The binder, an antibody Fv, covered a largely acidic surface of a toxin from Enterobacterales: a helix near the N-terminus, neighboring strands and loops, and the C-terminal tail. All structures here were modeled, so every effect on binding is a prediction rather than a measurement.

Target sequence: MYKLSELADEDIYNIASYTIRHFGVTQAKLYHENLAKVFELLAKNPELGAECNWICSDIRRFQYKKHGIYYITLSNDILISRVLHQSIDIDVQDFPEHE

Starting binder: VH: QVQLVQSGAEVKKPGASVKVSCKASGYTFTDYGMNWVRQAPGQGLEWMGWINPLSGNTDYAQKVQGRVTMTADTSTSTAYMDLRSLRSDDTAVYYCARELYSRSGRLTMVWGQGTTVTVSS VL: DIVMTQTPLSLSVTPGQPASISCKSSQSYFYVFEKNNLYWYLQKPGQPPQLLIYEVSNRASGVPDRFSGSGSGTDFTLKISRVEAEDVGIYYCMQKFFTRKTFGQGTKVEIK

Computed backbone of the complex, before any changes:
């Protein structure tokens, strides 16, 4: 299973808002349905994302279309920390971790 | 240990404003959003809003939209909730609260101790 | 905005008898990420709220199996199969939509 951080919730909301404005509700729904399937895939196969330990301990990154999905592995789940457009400078971003 | 420590009780007159602080410790302040929730005497919980502490982006409940401003000071790891044009029905205990994810993936909230705001003429 | 409506607002229950609390949302969510976004909290007298049920039907750690959650769309239910004295308090549903959170009004549960 997967969990979303509040920052990831905001990232996804902003993607939905952008997609609706530029491509319409149907495309936004399709993108988000597919994104959820990718999150489920990563939860079942956490090694699919590349290690990004230089950002944070235990963080991984998986590219989906124009966005990087950043996540950490939990005992039974993954925590989706951020969903960032590939052009965003990750050095100035914050990445929530589990406690 | 994650801790949220709030400012002390306030007594205000109708029409005034109040600013409640919430100092965070035990985690990276900018990594998590901050929620504000209030509870009037003998009443239920009411979500007031949320802030991204790094960007300053906010999401406010409609009931308080236009009267509330939430801010964050990353240099002091402190969130603020400023409520203006106070009315007697704003009398409540005000909480800051942050989501917590366990290793097992459970979600819950860490609550500040609460700040009592009393609005009376 | 979403309104969460709980019924009843108050329950008096004989110990050992079942209790049921309804929570209805004013809107149905259509975003796939938010379909399991309903939570139940218990606030015992003099204590902060504590999580009972997350994502509609999952019991939080240490919550007895006499508590169960169910529902979908706009209609959700918390059931207590046998109410005990320690279950006294105010029960809240809460719905999450991205960063927004909406509490129900609360249901006060008392022992008669």

The prefixes H: and L: mark the binder's heavy and light chains, and unprefixed residues belong to the target. Each chain is numbered sequentially.

## Round 1

H:L54V + L:E55K changed a CDR-H2 leucine that rested against D94 and a CDR-L2 glutamate that formed a salt bridge with K3. The predicted verdict on binding was much worse, so the starting design stayed. The variant could not be placed reliably on the target. A lysine facing K3 may have turned attraction into repulsion.

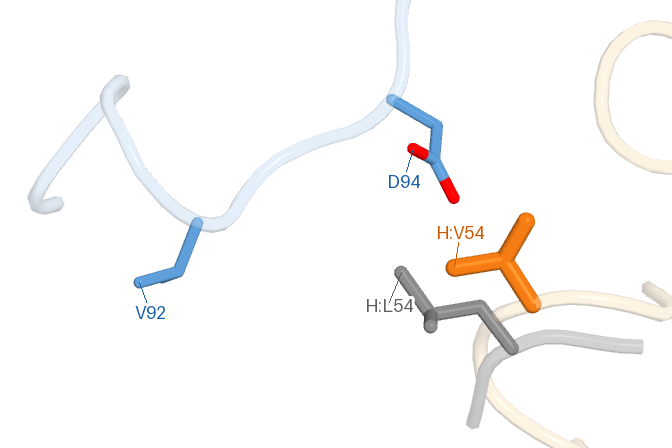
H:L54V is overlaid on the earlier pose, with the old side chain gray, the new one orange, and target residues V92 and D94 blue. Dashes in these pictures mark polar contacts in a single prediction; the description keeps to bonds found in a majority of the models.

## Round 2

H:L100S replaced a CDR-H3 leucine lying against the target's last residue, E99. The expected effect on affinity was strongly detrimental. No dependable binding geometry emerged, leaving the cause uncertain, although the loop may have needed leucine's bulk in this background.

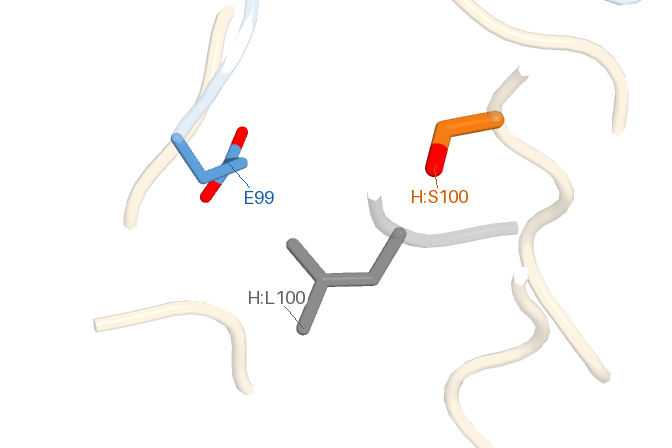
H:L100S is overlaid on the earlier pose beside E99.

## Round 3

H:D31S + H:S104D removed a CDR-H1 aspartate that touched P96 and lay near D94, and replaced a CDR-H3 serine that grazed S75, N76 and D77. Predicted binding strength grew, and this became the best design so far. H:S31 only brushed L7 and D94 through P96, while H:D104 brushed S75. Relief of repulsion from D94 was a plausible reason, but neither substitution was tested alone.

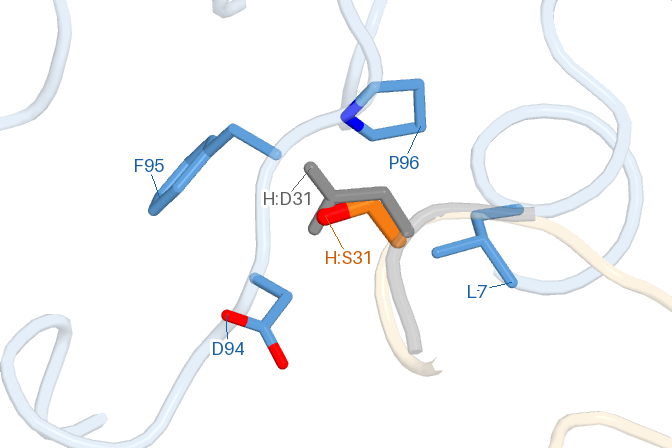
H:D31S is shown with L7, D94, F95 and P96.

## Round 4

H:Y32R + L:E55R replaced a tyrosine that contacted P96 and hydrogen-bonded to the E97 backbone, along with the glutamate that now only skimmed K3. Binding was predicted to worsen greatly, and no trustworthy pose was found. Despite the target's overall acidity, these arginines may have sacrificed a fitted ring and put positive charge beside K3.

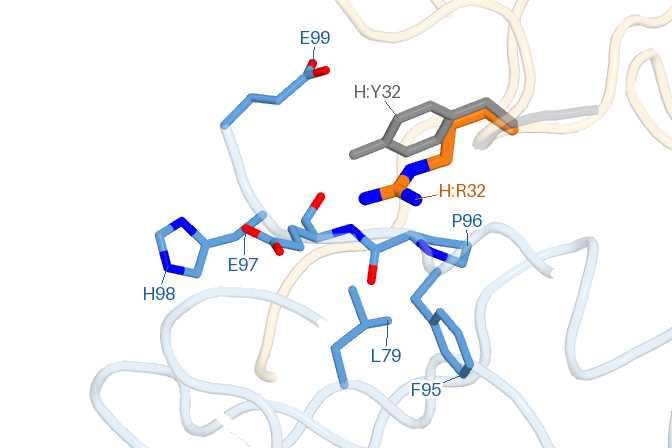
H:Y32R is overlaid on the earlier pose near L79 and F95 through E99.

## Round 5

H:L54V alone shortened the leucine, by then in slight contact with V92 and D94. Essentially no effect on affinity was expected, and leucine was retained. Valine grazed D94, and H:S31 gained a hydrogen bond to the F95 backbone. This tolerance pointed to L:E55K as the liability in round 1, though the backgrounds differed.

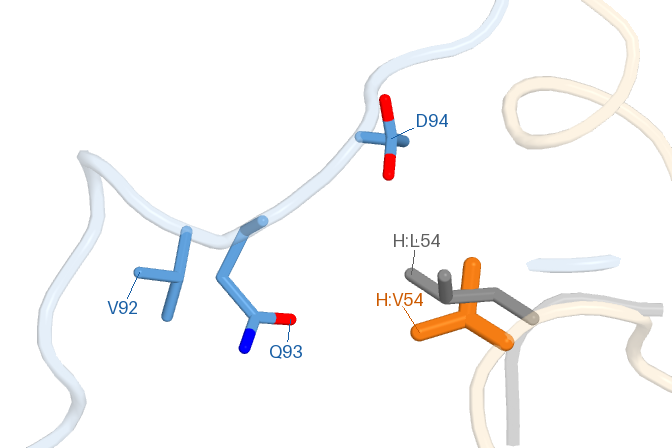
H:L54V is shown with V92, Q93 and D94.

## Round 6

H:S102T added a methyl group to a CDR-H3 serine at the fringe of L74, H98 and E99. Modeled binding strength persisted at about the same level, and the substitution was not kept. Threonine made the same faint contacts, suggesting that its methyl found little to grip.

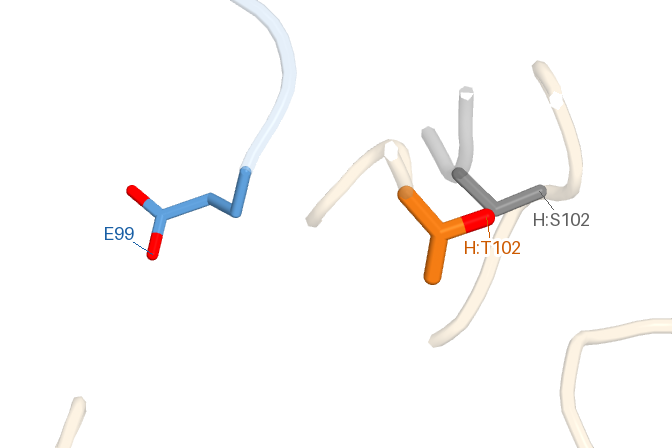
H:S102T is shown beside E99.

## Round 7

H:R103S + L:K96E altered both CDR3 loops. The arginine had leaned on H98 and hydrogen-bonded to S75 through its backbone, while the lysine had formed a salt bridge with D9. The computed verdict was far worse binding. No reliable complex emerged. Repulsion between the new glutamate and D9 was a likely contributor, though losing the arginine could also have mattered.

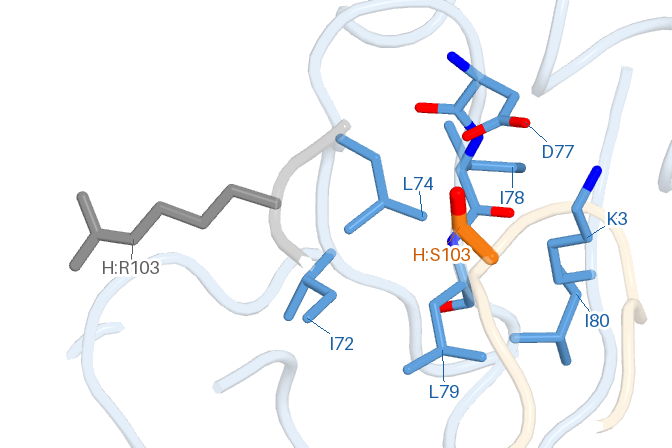
H:R103S is overlaid on the earlier pose near K3, L74, D77 and L79.

## Round 8

H:L100S again replaced the leucine against E99, now in the design carrying H:D31S + H:S104D. The predicted effect on affinity was beneficial, making this the best design so far. Serine kept contact with E99, and H:R103 gained a backbone-to-backbone hydrogen bond to that residue. The smaller side chain may have let the loop settle against the tail. The contrast with round 2 suggested that this depended on one or both earlier substitutions.

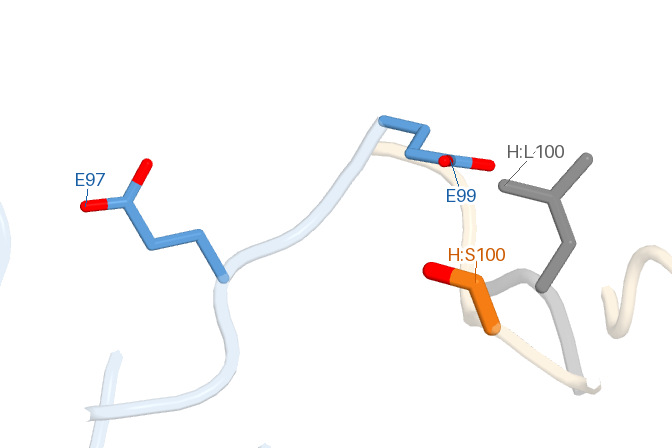
H:L100S is shown with E97 and E99.

## Round 9

H:N52I replaced a CDR-H2 asparagine that touched L7 and E10 and hydrogen-bonded to the latter. Predicted binding strength shrank sharply. Isoleucine still touched both but lost the hydrogen bond, and H:L54 lost its packing against Q93. Covering a carboxylate without offering it a donor probably carried a cost.

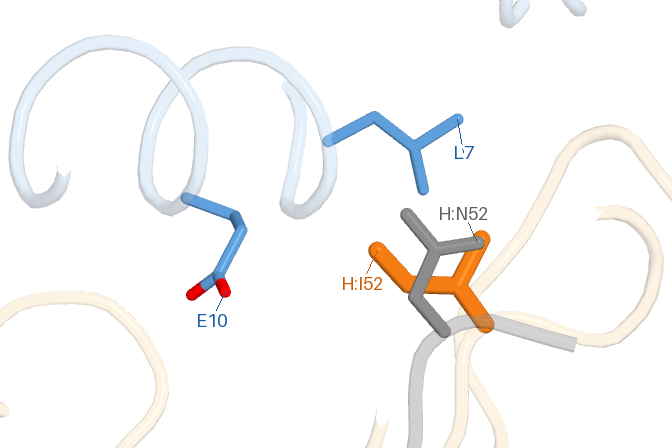
H:N52I is shown with L7 and E10.

## Round 10

H:Y101N removed a CDR-H3 tyrosine that lay against K3 and L79 and shared a backbone hydrogen bond with E99. The modeled verdict was greatly worsened binding. Asparagine kept only the L79 contact, and packing was also lost between H:S100 and E99 and between H:L54 and both Q93 and D94. The large ring probably helped seat the wider interface.

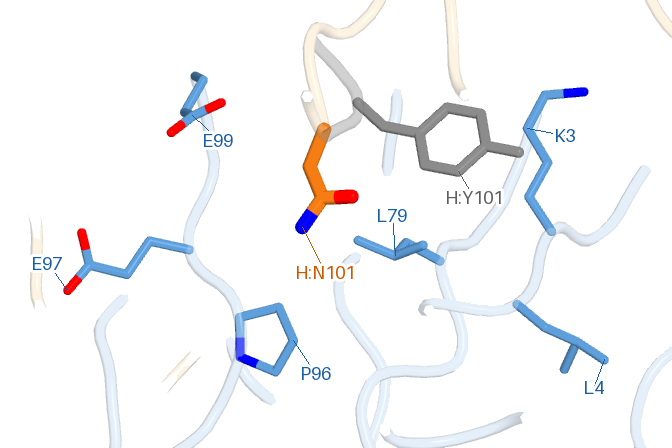
H:Y101N is shown with K3, L4, L79, P96, E97 and E99.

## Round 11

H:S31I + H:L54G enlarged the serine that skimmed L7 and D94 through P96, and removed the leucine side chain then resting on Q93 and D94. The expected effect on affinity was beneficial, and both entered the best design so far. H:I31 packed along D94 through E97, whereas H:G54 scarcely reached D94. H:S100 gained a hydrogen bond to E99, while H:N52 lost its packing against E10. Better coverage of the tail may have outweighed the losses, but the two contributions were not separated.

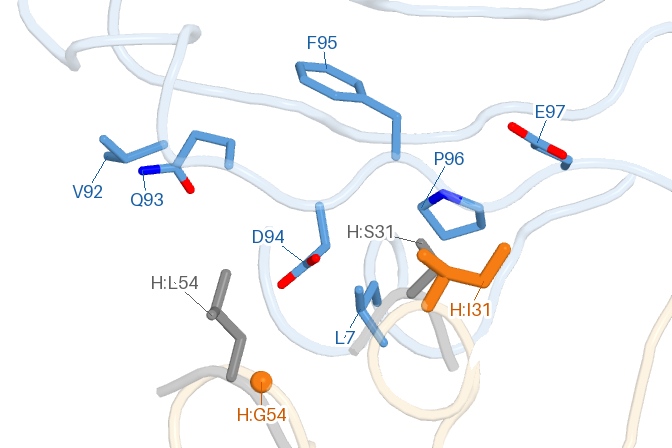
H:S31I + H:L54G is shown with L7 and V92 through E97.

## Round 12

H:R103A truncated the arginine that contacted H98 and bonded through its backbone to S75 and E99. Computed binding strength fell steeply. Alanine preserved all these interactions, and H:N52 regained packing against E10, so the contacts did not explain the result. Arginine may have supplied longer-range attraction to the acidic surface, which would also fit round 7.

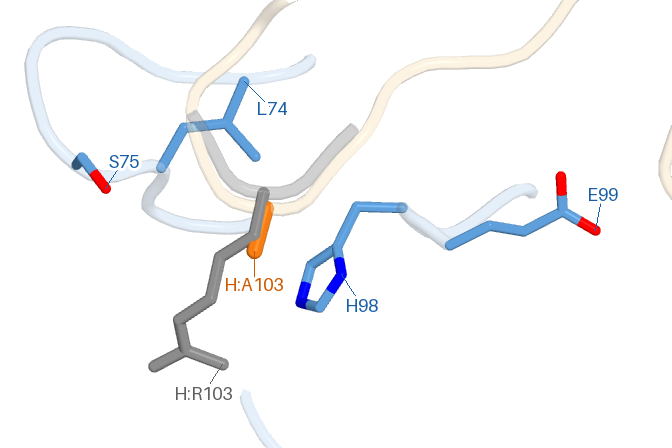
H:R103A is shown with L74, S75, H98 and E99.

## Round 13

H:T30S + H:G33Y changed a CDR-H1 threonine hydrogen-bonded to D94 and a glycine just within reach of E6 and L7. Binding was predicted to be much worse. Serine kept the D94 bond. Tyrosine pressed against E6 and L7, bonding to E10 and, through its backbone, to E6. However, H:W50 lost its hydrogen bond and packing with E6, and H:I31 its packing with E97. The added ring probably disrupted better interactions than it made, though it was not tested alone.

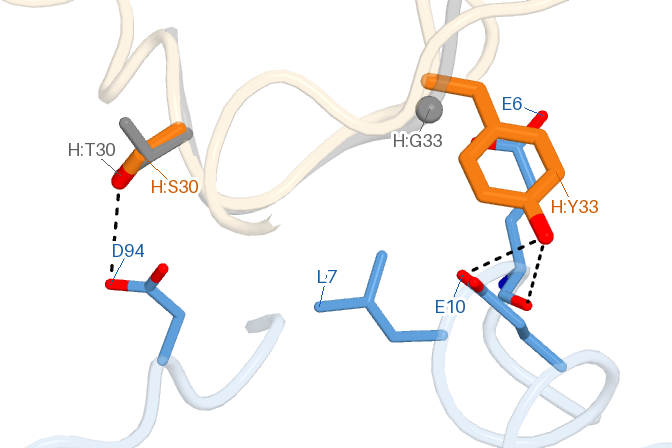
H:T30S + H:G33Y is shown with E6, L7, E10 and D94.

## Round 14

H:G54I + H:E99H replaced the glycine near D94 and a CDR-H3 glutamate that touched E6 despite their like charges. The predicted effect on affinity was detrimental. Isoleucine packed against D94, histidine against E6, and H:W50 gained contact with L7. Yet H:T30 lost its bond to D94, and H:S100 its packing against the target's E99. These losses at the tail may have outweighed any relief of repulsion, and either substitution could have been responsible.

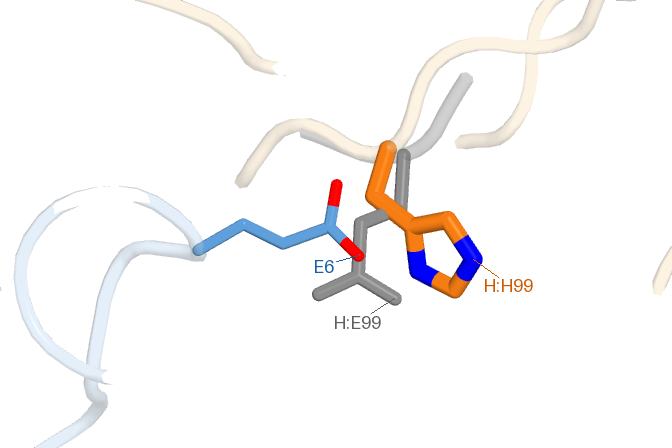
H:E99H is shown beside E6.

## Round 15

H:I31W + L:N58Y replaced the isoleucine lying along D94 through E97 and a CDR-L2 asparagine that grazed K3. Predicted binding strength held about steady, and the pair was not carried forward. Tryptophan covered the same tail residues, and tyrosine merely brushed M1, so the extra bulk apparently added little.

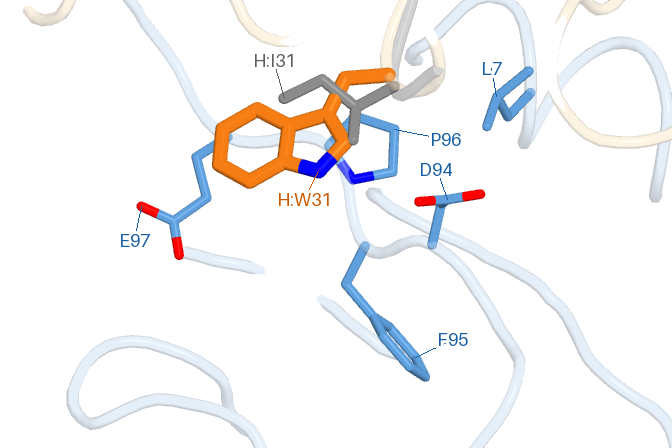
H:I31W is shown with L7 and D94 through E97.

## Round 16

L:F98L replaced a CDR-L3 phenylalanine nestled against D9, I12 and Y13 on the helix. The computed verdict was much worse binding. Leucine kept D9 and Y13 but no longer packed against I12, suggesting that this patch needed the ring's reach and broad face.

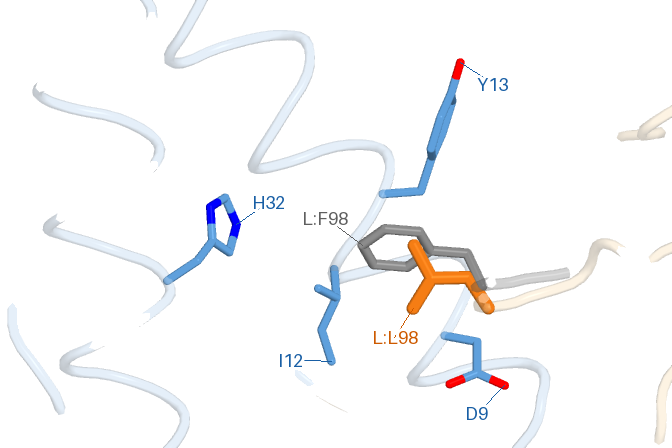
L:F98L is shown with D9, I12, Y13 and the target's H32.

## The resulting design

The best design overall came from round 11 and carried H:D31I + H:L54G + H:L100S + H:S104D relative to the start. It ranked far above the start in predicted binding, with a confidently modeled interface.

Final binder: VH: QVQLVQSGAEVKKPGASVKVSCKASGYTFTIYGMNWVRQAPGQGLEWMGWINPGSGNTDYAQKVQGRVTMTADTSTSTAYMDLRSLRSDDTAVYYCARESYSRDGRLTMVWGQGTTVTVSS VL: DIVMTQTPLSLSVTPGQPASISCKSSQSYFYVFEKNNLYWYLQKPGQPPQLLIYEVSNRASGVPDRFSGSGSGTDFTLKISRVEAEDVGIYYCMQKFFTRKTFGQGTKVEIK

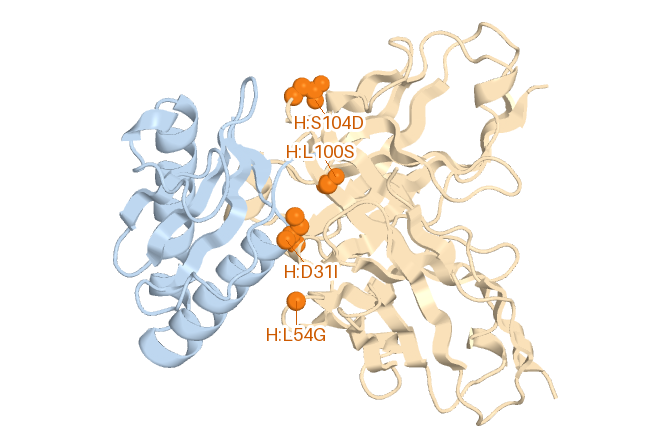
The final complex shows the target in pale blue and the binder in pale orange, with side chains that differ from the start as orange spheres.

On the helix, the predictions favored hydrogen-bond donors and positive charges facing the acids: H:N35, H:W50 and L:K101 at E6, H:N52 and H:N57 at E10, and L:K96 at D9. Of these, only H:N52 was varied alone. They also favored aromatic rings at L:F98, against I12 and Y13, and at H:Y101, against K3 and L79.

Along the tail, the favored arrangement combined a sizable hydrophobic residue at H:31 with glycine at H:54, hydrogen bonds from H:T30 and H:Y32, a salt bridge from H:R98 to E99, and arginine at H:103. Serine at H:100 helped only after the round 3 substitutions were in place.

The predictions argued against trimming the aromatic anchors or H:R103 and against a nonpolar residue at H:52. Less directly, through paired substitutions, they also disfavored bulk at H:33 and charge reversals at L:E55 or L:K96.